Target, a cupin type-2 domain-containing protein: MAIPHVTPGQAIDIRPSADDPDGARTVALFKSRDLEVMRLVLTAGKALPPHKVAHEITIQCISGALAVTTDAGRHQLQAGQLLYLDREAVHDVLALEDAMALVTVVLP

Starting nanobody: QVQLVETGGGLVQPGGSLRLSCTASGFTIRDYAMTWYRQAPGKQRELVAVIAKDPSKTNYTDSVRGRFTISRDNTKNMVYLQMNSLKPEDTAVYYCNVHTSNSWGQGTQVTVSS

Modelled complex:
């Protein structure tokens, strides 16, 4: 399935819904020419293994807590906190609590 | 600045129990989720258990669920791992971690052998 179509200026609800077939799942929210934004949802103890992204990204923790590990250090990212990663930064993510985050990728 | 010191390991027979302790200094654990990892010889370090800031919220890797219990004492700045029904497969060096620094402590050796 393609990334959902969103018109500029249209608000989208990032909260999981009981009727949403994706439920409390990680999903792409939209992709434009310059941006891709996704909702990351991980249950406690689950991880995204080490990887890198060609682009700068931000990870904004909305609820719970995430451990983000890079070569430069480790960070426990808590609700209300944001960090950004430079292009090609190798990182992993571990959910320390049931967590939700917004991940923004700057595509150019 | 951040230090985590693991103690309580030892040699134990299969079916036995051990209680590991993690003493934190340089920060207060109250504000952080805390973790235990283990590393067996020739294997990668693996997550064992997590305890949230809310001590009632815990999670475990499948192989230890029901046998290990993570707990915390914020007033003593300590984290514990109660290990029951130990198996030879639990033999490893055990580490606690807070994910605010890029360093690991020395860990504590647990050996489960007949």
């Amino acid at each position: 399935m393609a990334i959902p179509h969103v018109t500029p200026g249209q608000a989208i609800d990032i909260r999981p819904s009981a009727d949403d077939p994706d439920g409390a799942r990680t999903v792409a929210l939209f992709k434009s020419r310059d941006l891709e934004v996704m909702r990351l949802v991980l249950t406690a103890g689950k991880a995204l293994p080490p990887h890198k992204v060609a682009h700068e990204i931000t990870i904004q923790c909305i609820s719970g807590a995430l451990a983000v590990t890079t070569d430069a250090g480790r960070h426990q990212l808590q609700a209300g906190q944001l960090l950004y990663l430079d292009r090609e930064a190798v990182h992993d993510v571990l959910a320390l609590e049931d967590a939700m985050a917004l991940v923004t990728v700057v595509l150019p | 600045q951040v230090q985590l010191v693991e103690t309580g390991g030892g040699l134990v027979q299969p079916g036995g129990s051990l209680r590991l302790s993690c003493t934190a200094s340089g920060f207060t654990i109250r504000d952080y989720a805390m973790t235990w990892y283990r590393q067996a010889p020739g294997k990668q370090r693996e997550l064992v258990a997590v305890i949230a800031k809310d001590p009632s919220k815990t999670n475990y890797t499948d192989s230890v669920r029901g046998r290990f219990t993570i707990s915390r004492d914020n007033t003593k700045n300590m984290v514990y791992l109660q290990m029951n029904s130990l198996k030879p497969e639990d033999t490893a060096v055990y580490y606690c971690n807070v994910h605010t620094s890029n360093s690991w402590g020395q860990g504590t050796q647990v050996t489960v052998s007949s």

The site lay along target strand residues R74, H75, Q76 and Q78, beside A67, L94 and loop residues A44, L96 and E97. The nanobody's CDR3 ran along target R74 to Q76, making backbone hydrogen bonds, while CDR1 met Q76 and Q78, and CDR2 covered A44, L96 and E97. Numbering is sequential along each chain, not by an antibody scheme, and all edits are to the nanobody. Every structure and binding effect here was predicted, not measured.

The first design combined T35S in CDR1 with V50A in CDR2, and predicted binding was much weaker. V50 had rested against target L96, which T35 only grazed. No reliable pose emerged, possibly because both smaller side chains left that leucine less covered.

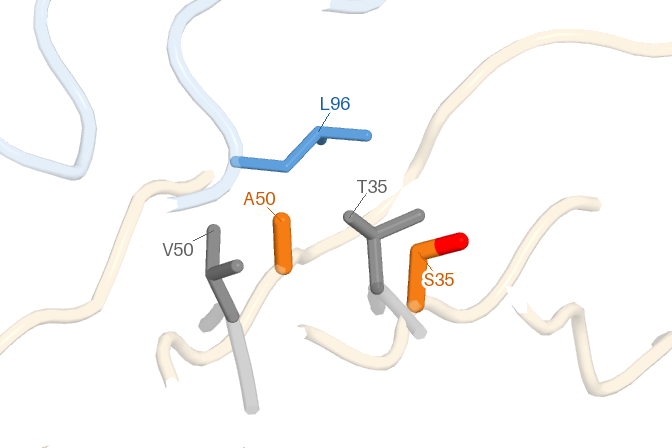
V50A and T35S near target L96, with old side chains gray, new ones orange and target residues blue. Dashes in these pictures mark polar contacts in a single prediction; the discussion ignores those that don't recur across predictions.

Pairing V50A with N59Y also gave much weaker predicted binding. N59 had hydrogen-bonded to the backbone of target A44, and the variant could not be placed with confidence. The recurrence of V50A suggested, without proving, that target L96 needs more nonpolar contact than alanine offers.

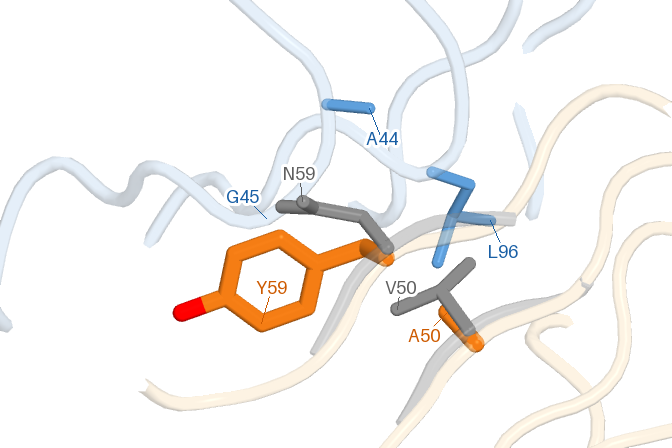
N59Y and V50A, overlaid on the earlier pose, with target A44, G45 and L96.

D31V, D54S, K57R and S101V together were computed to be strongly unfavorable. D31 and S101 had made backbone hydrogen bonds to target Q78 and R74 respectively, while the CDR2 residues had no stable contact. The pose became uncertain, and the old contacts did not explain why.

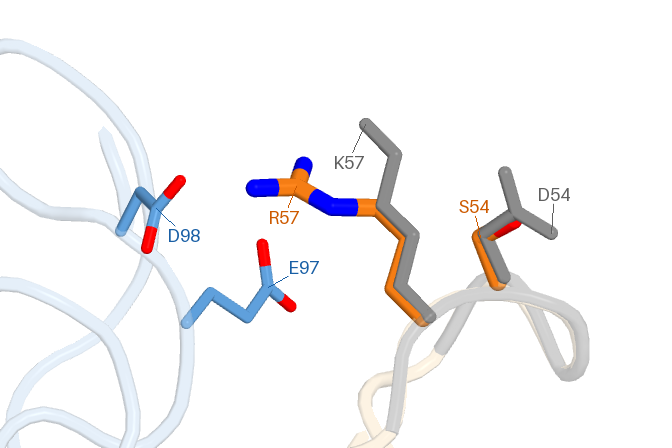
K57R and D54S, overlaid on the earlier pose, with target E97 and D98.

With Y32W, N97R, V98N and S101M, the nanobody was predicted to bind far more weakly. The original residues had all engaged target Q76 or R74, and no dependable pose remained. Arginine at 97 may have repelled target R74, formerly the asparagine's hydrogen-bond partner.

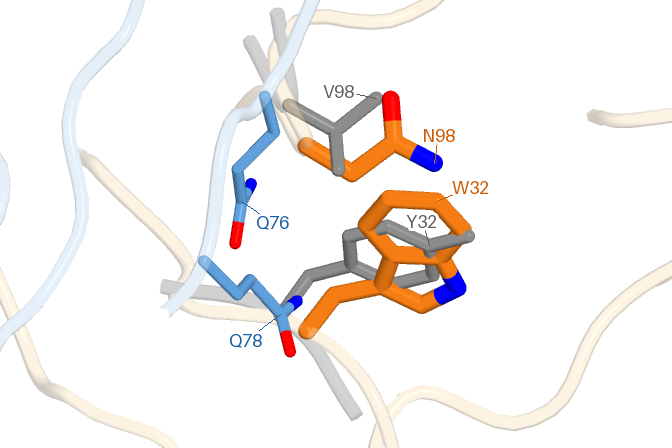
Y32W and V98N near target Q76 and Q78.

The set Y32R, A52S, N97K and S101N made predicted binding much weaker. It removed the ring against target Q76, altered the small residue beside target E97 and again put positive charge near target R74. Repulsion was plausible, but without a trustworthy pose no edit could be singled out.

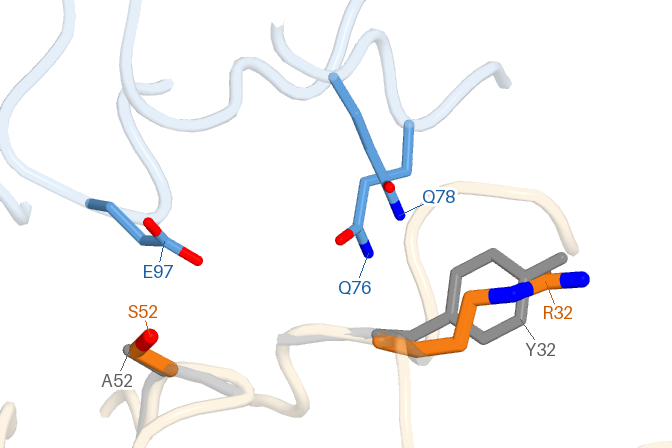
A52S and Y32R, overlaid on the earlier pose, with target Q76, Q78 and E97.

A33Y in CDR1 and S101G in CDR3 were computed to be favorable, and this became the working design. A33 had contacted only target Q76 and L96. Tyrosine kept those contacts, reached target A65 and Q78, and hydrogen-bonded to target E97, apparently suiting a nonpolar patch with a polar rim. G101 bonded backbone to backbone with target R74. Nanobody K53 gained a hydrogen bond to target Q78, while A52 and N102 lost contacts and N59 lost its hydrogen bond.

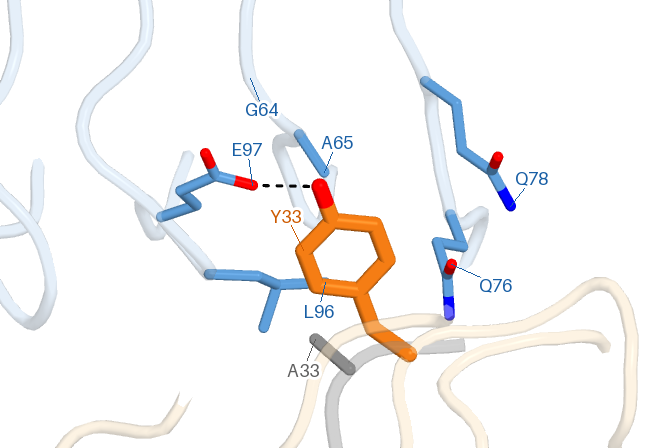
A33Y among target G64, A65, Q76, Q78, L96 and E97.

Adding Y32W, V98N, H99E and T100Q gave stronger predicted binding, and all four were carried forward. E99 preserved histidine's backbone pairing and contact with target A67, while adding contact with target L96 and a salt bridge to target R74. Q100 hydrogen-bonded to the backbone of target Q76, whereas threonine had only brushed R74. W32 and N98 kept their predecessors' contacts with target Q76, and framework Y37 gained a hydrogen bond to target R74. Charge complementarity was a likely contributor, though no edit was isolated.

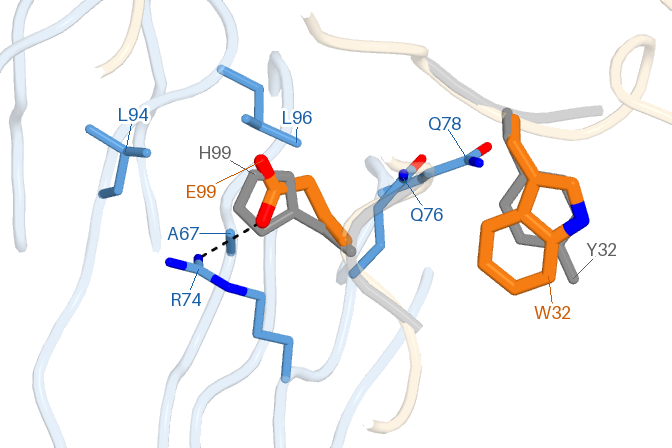
H99E and Y32W with target A67, R74, Q76, Q78, L94 and L96.

The design with T35P and G101D was predicted to bind much more weakly. D101 lost glycine's backbone bond to target R74, and P35 made no lasting contact. Nanobody N98 also lost its bond to target Q76, and E99 left target A67 and L96. Either proline distorting its strand or aspartate constraining CDR3 could have upset the alignment.

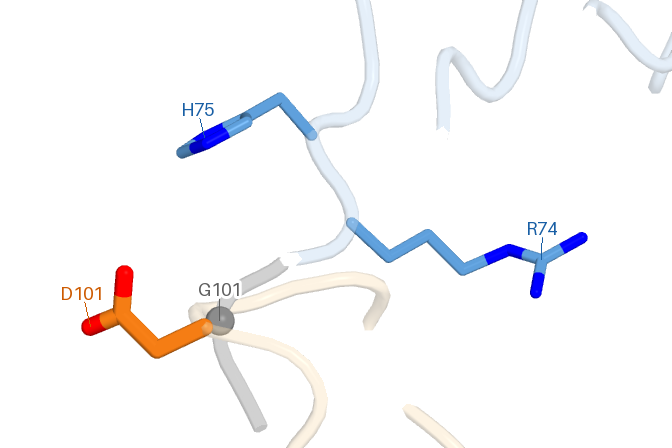
G101D beside target R74 and H75.

K53Q with K57H, both in CDR2, was computed to be highly unfavorable. K53 had lain against target Q78 and hydrogen-bonded to it, and K57 had formed a salt bridge with target E97. The shorter, largely uncharged replacements probably could not do the same, and no clear pose emerged.

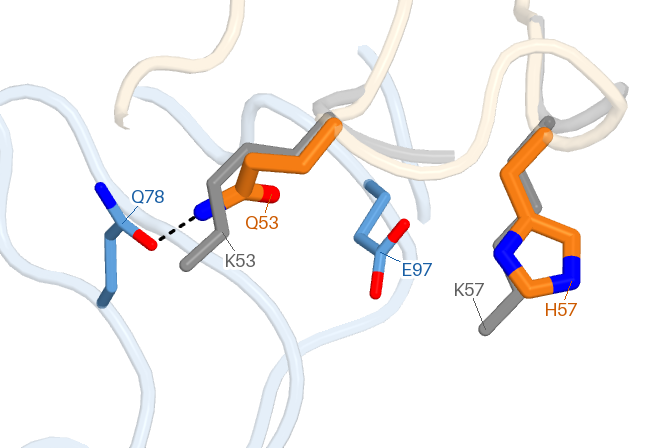
K53Q and K57H near target Q78 and E97.

After D31W and K53P, predicted binding was far weaker. Both original residues had hydrogen-bonded to target Q78, D31 through backbone. Proline cannot donate such a bond and tryptophan adds considerable bulk, so either might explain why the pose was unresolved.

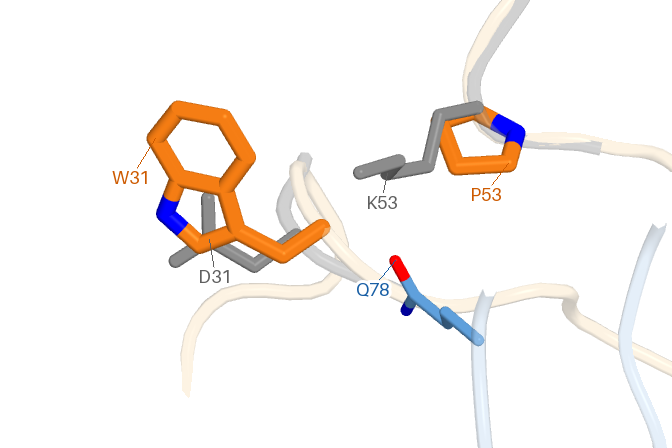
D31W and K53P, overlaid on the earlier pose, with target Q78.

Y33H combined with N59G was predicted to bind much more weakly. Histidine still hydrogen-bonded to target Q76 and E97 but no longer lay against Q78 or E97, and glycine nearly lost touch with target A44. New contacts elsewhere, including a salt bridge from nanobody D62 to target K46, did not compensate. Reduced surface coverage seemed the likely cost.

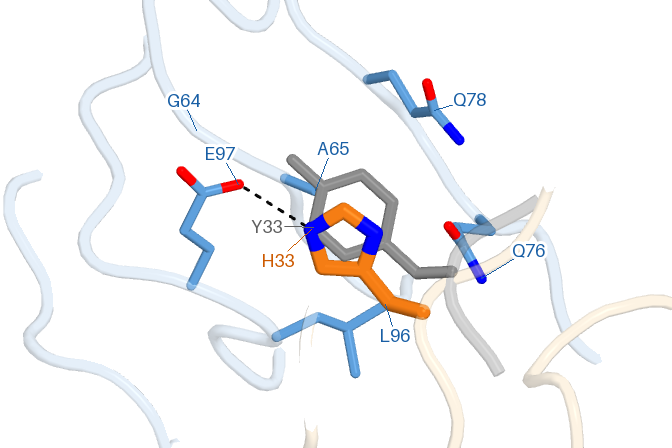
Y33H among target G64, A65, Q76, Q78, L96 and E97.

For N98V and Q100S in CDR3, predicted binding was much weaker. Valine retained the backbone bond to target Q76, while serine gave up glutamine's bond to that residue and only skimmed target R74. That modest difference did not clearly account for so large a change.

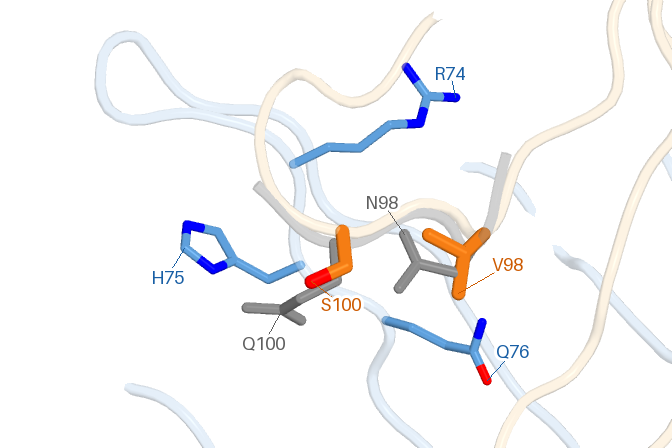
Q100S and N98V near target R74, H75 and Q76.

The reversions Y33A and E99H were computed to be unfavorable. Alanine lost contact with target A65, Q78 and E97. Histidine kept the backbone pairing but lost the salt bridge to target R74, and nanobody Y37 stopped bonding to that arginine. K53 replaced K57 as the salt-bridge partner of target E97. The result supported tyrosine and glutamate jointly, without separating their contributions.

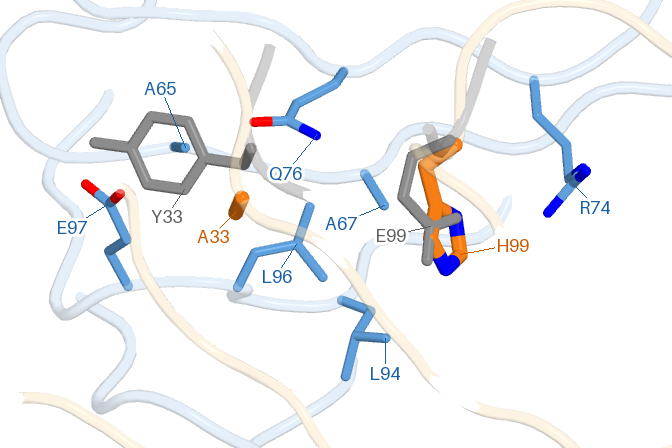
E99H and Y33A with target A65, A67, R74, Q76, L96 and E97.

W32H, Y33H, K57N and N98S together left predicted binding far weaker. They shrank both rings against target Q76, shortened a residue whose backbone bonded to it, and removed the lysine paired with target E97. The model could not settle on a pose, perhaps reflecting the accumulated losses.

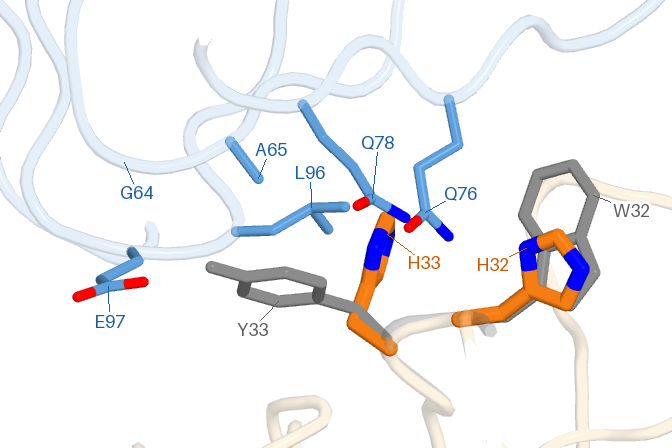
Y33H and W32H, overlaid on the earlier pose, with target A65, Q76, Q78, L96 and E97.

With Y33K and K53I, the design was predicted to bind far more weakly. No credible pose was found. Although lysine might have paired with target E97, it lacked tyrosine's broad face for target A65 and L96, and isoleucine's side chain could not hydrogen-bond to target Q78.

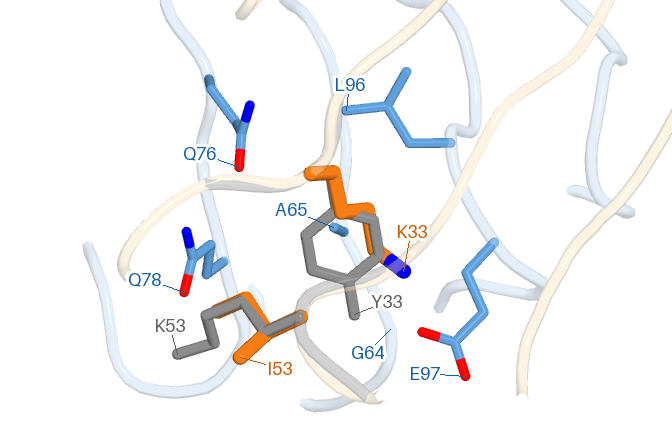
Y33K and K53I, overlaid on the earlier pose, with target A65, Q76, Q78, L96 and E97.

N59Y with Q100N was predicted to bind more tightly and became the working design. Tyrosine extended asparagine's contact from target A44 to G45, where the lack of a side chain may leave room for a flat ring. N100 only brushed target R74 to Q76, so glutamine's hydrogen bond was evidently dispensable here. The result also cast further suspicion on V50A in its earlier pairing with N59Y.

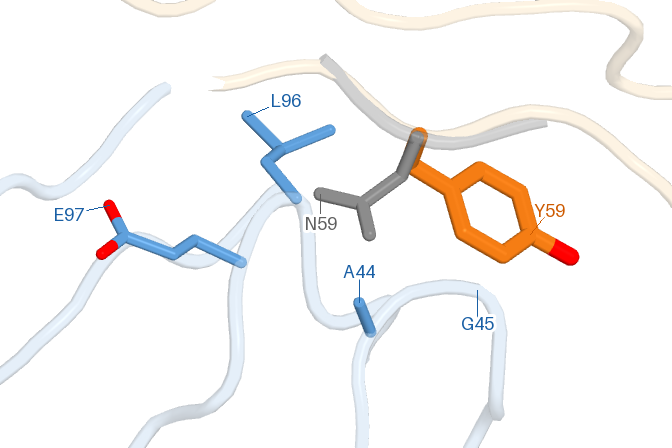
N59Y near target A44, G45, L96 and E97.

Y59I and G101E were computed to be strongly unfavorable. Isoleucine still met target A44 and G45 and also reached L96, while glutamate kept the backbone bond to target R74. The contacts did not explain the outcome.

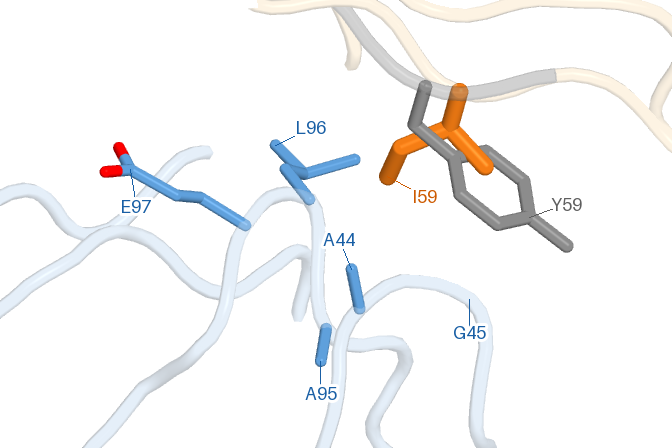
Y59I near target A44, G45, A95, L96 and E97.

The best design overall was the one produced by N59Y and Q100N: QVQLVETGGGLVQPGGSLRLSCTASGFTIRDWYMTWYRQAPGKQRELVAVIAKDPSKTYYTDSVRGRFTISRDNTKNMVYLQMNSLKPEDTAVYYCNNENGNSWGQGTQVTVSS

It differed from the start by Y32W, A33Y, N59Y, V98N, H99E, T100N and S101G. Its predicted binding was much stronger than the starting nanobody's, and its interface was modelled with confidence.

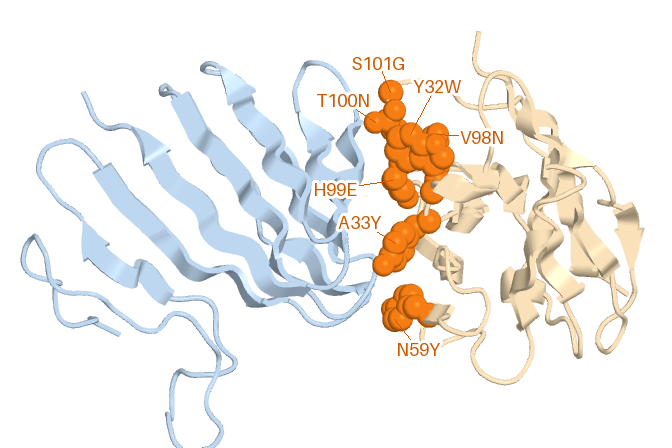
The final complex, with the target pale blue, the nanobody pale orange and side chains that differ from the start as orange spheres.

The predictions favored a CDR3 whose backbone paired with target R74 and Q76, with glutamate at 99 countering the arginine and glycine at 101. Asparagine at 98 and 100 accompanied the best result, although their side-chain roles were unclear. Elsewhere on the nanobody, they favored tyrosine at 33 spanning target A65, L96 and E97, an aromatic at 32 against target Q76, and tyrosine at 59 over target A44 and G45. Valine at 50 covered target L96, and lysines at 53 and 57 supplied polar partners for target Q78 and E97.

The predictions disfavored designs with positive charge at nanobody position 97, smaller or nonaromatic replacements for Y33, alanine at 50, proline at 35, loss of either CDR2 lysine, or anything larger than serine at 101. An acid near target R74 was not enough in itself, since both acids tried at 101 came with much weaker predicted binding. Every design carried several edits, so these preferences remain inferences from combinations.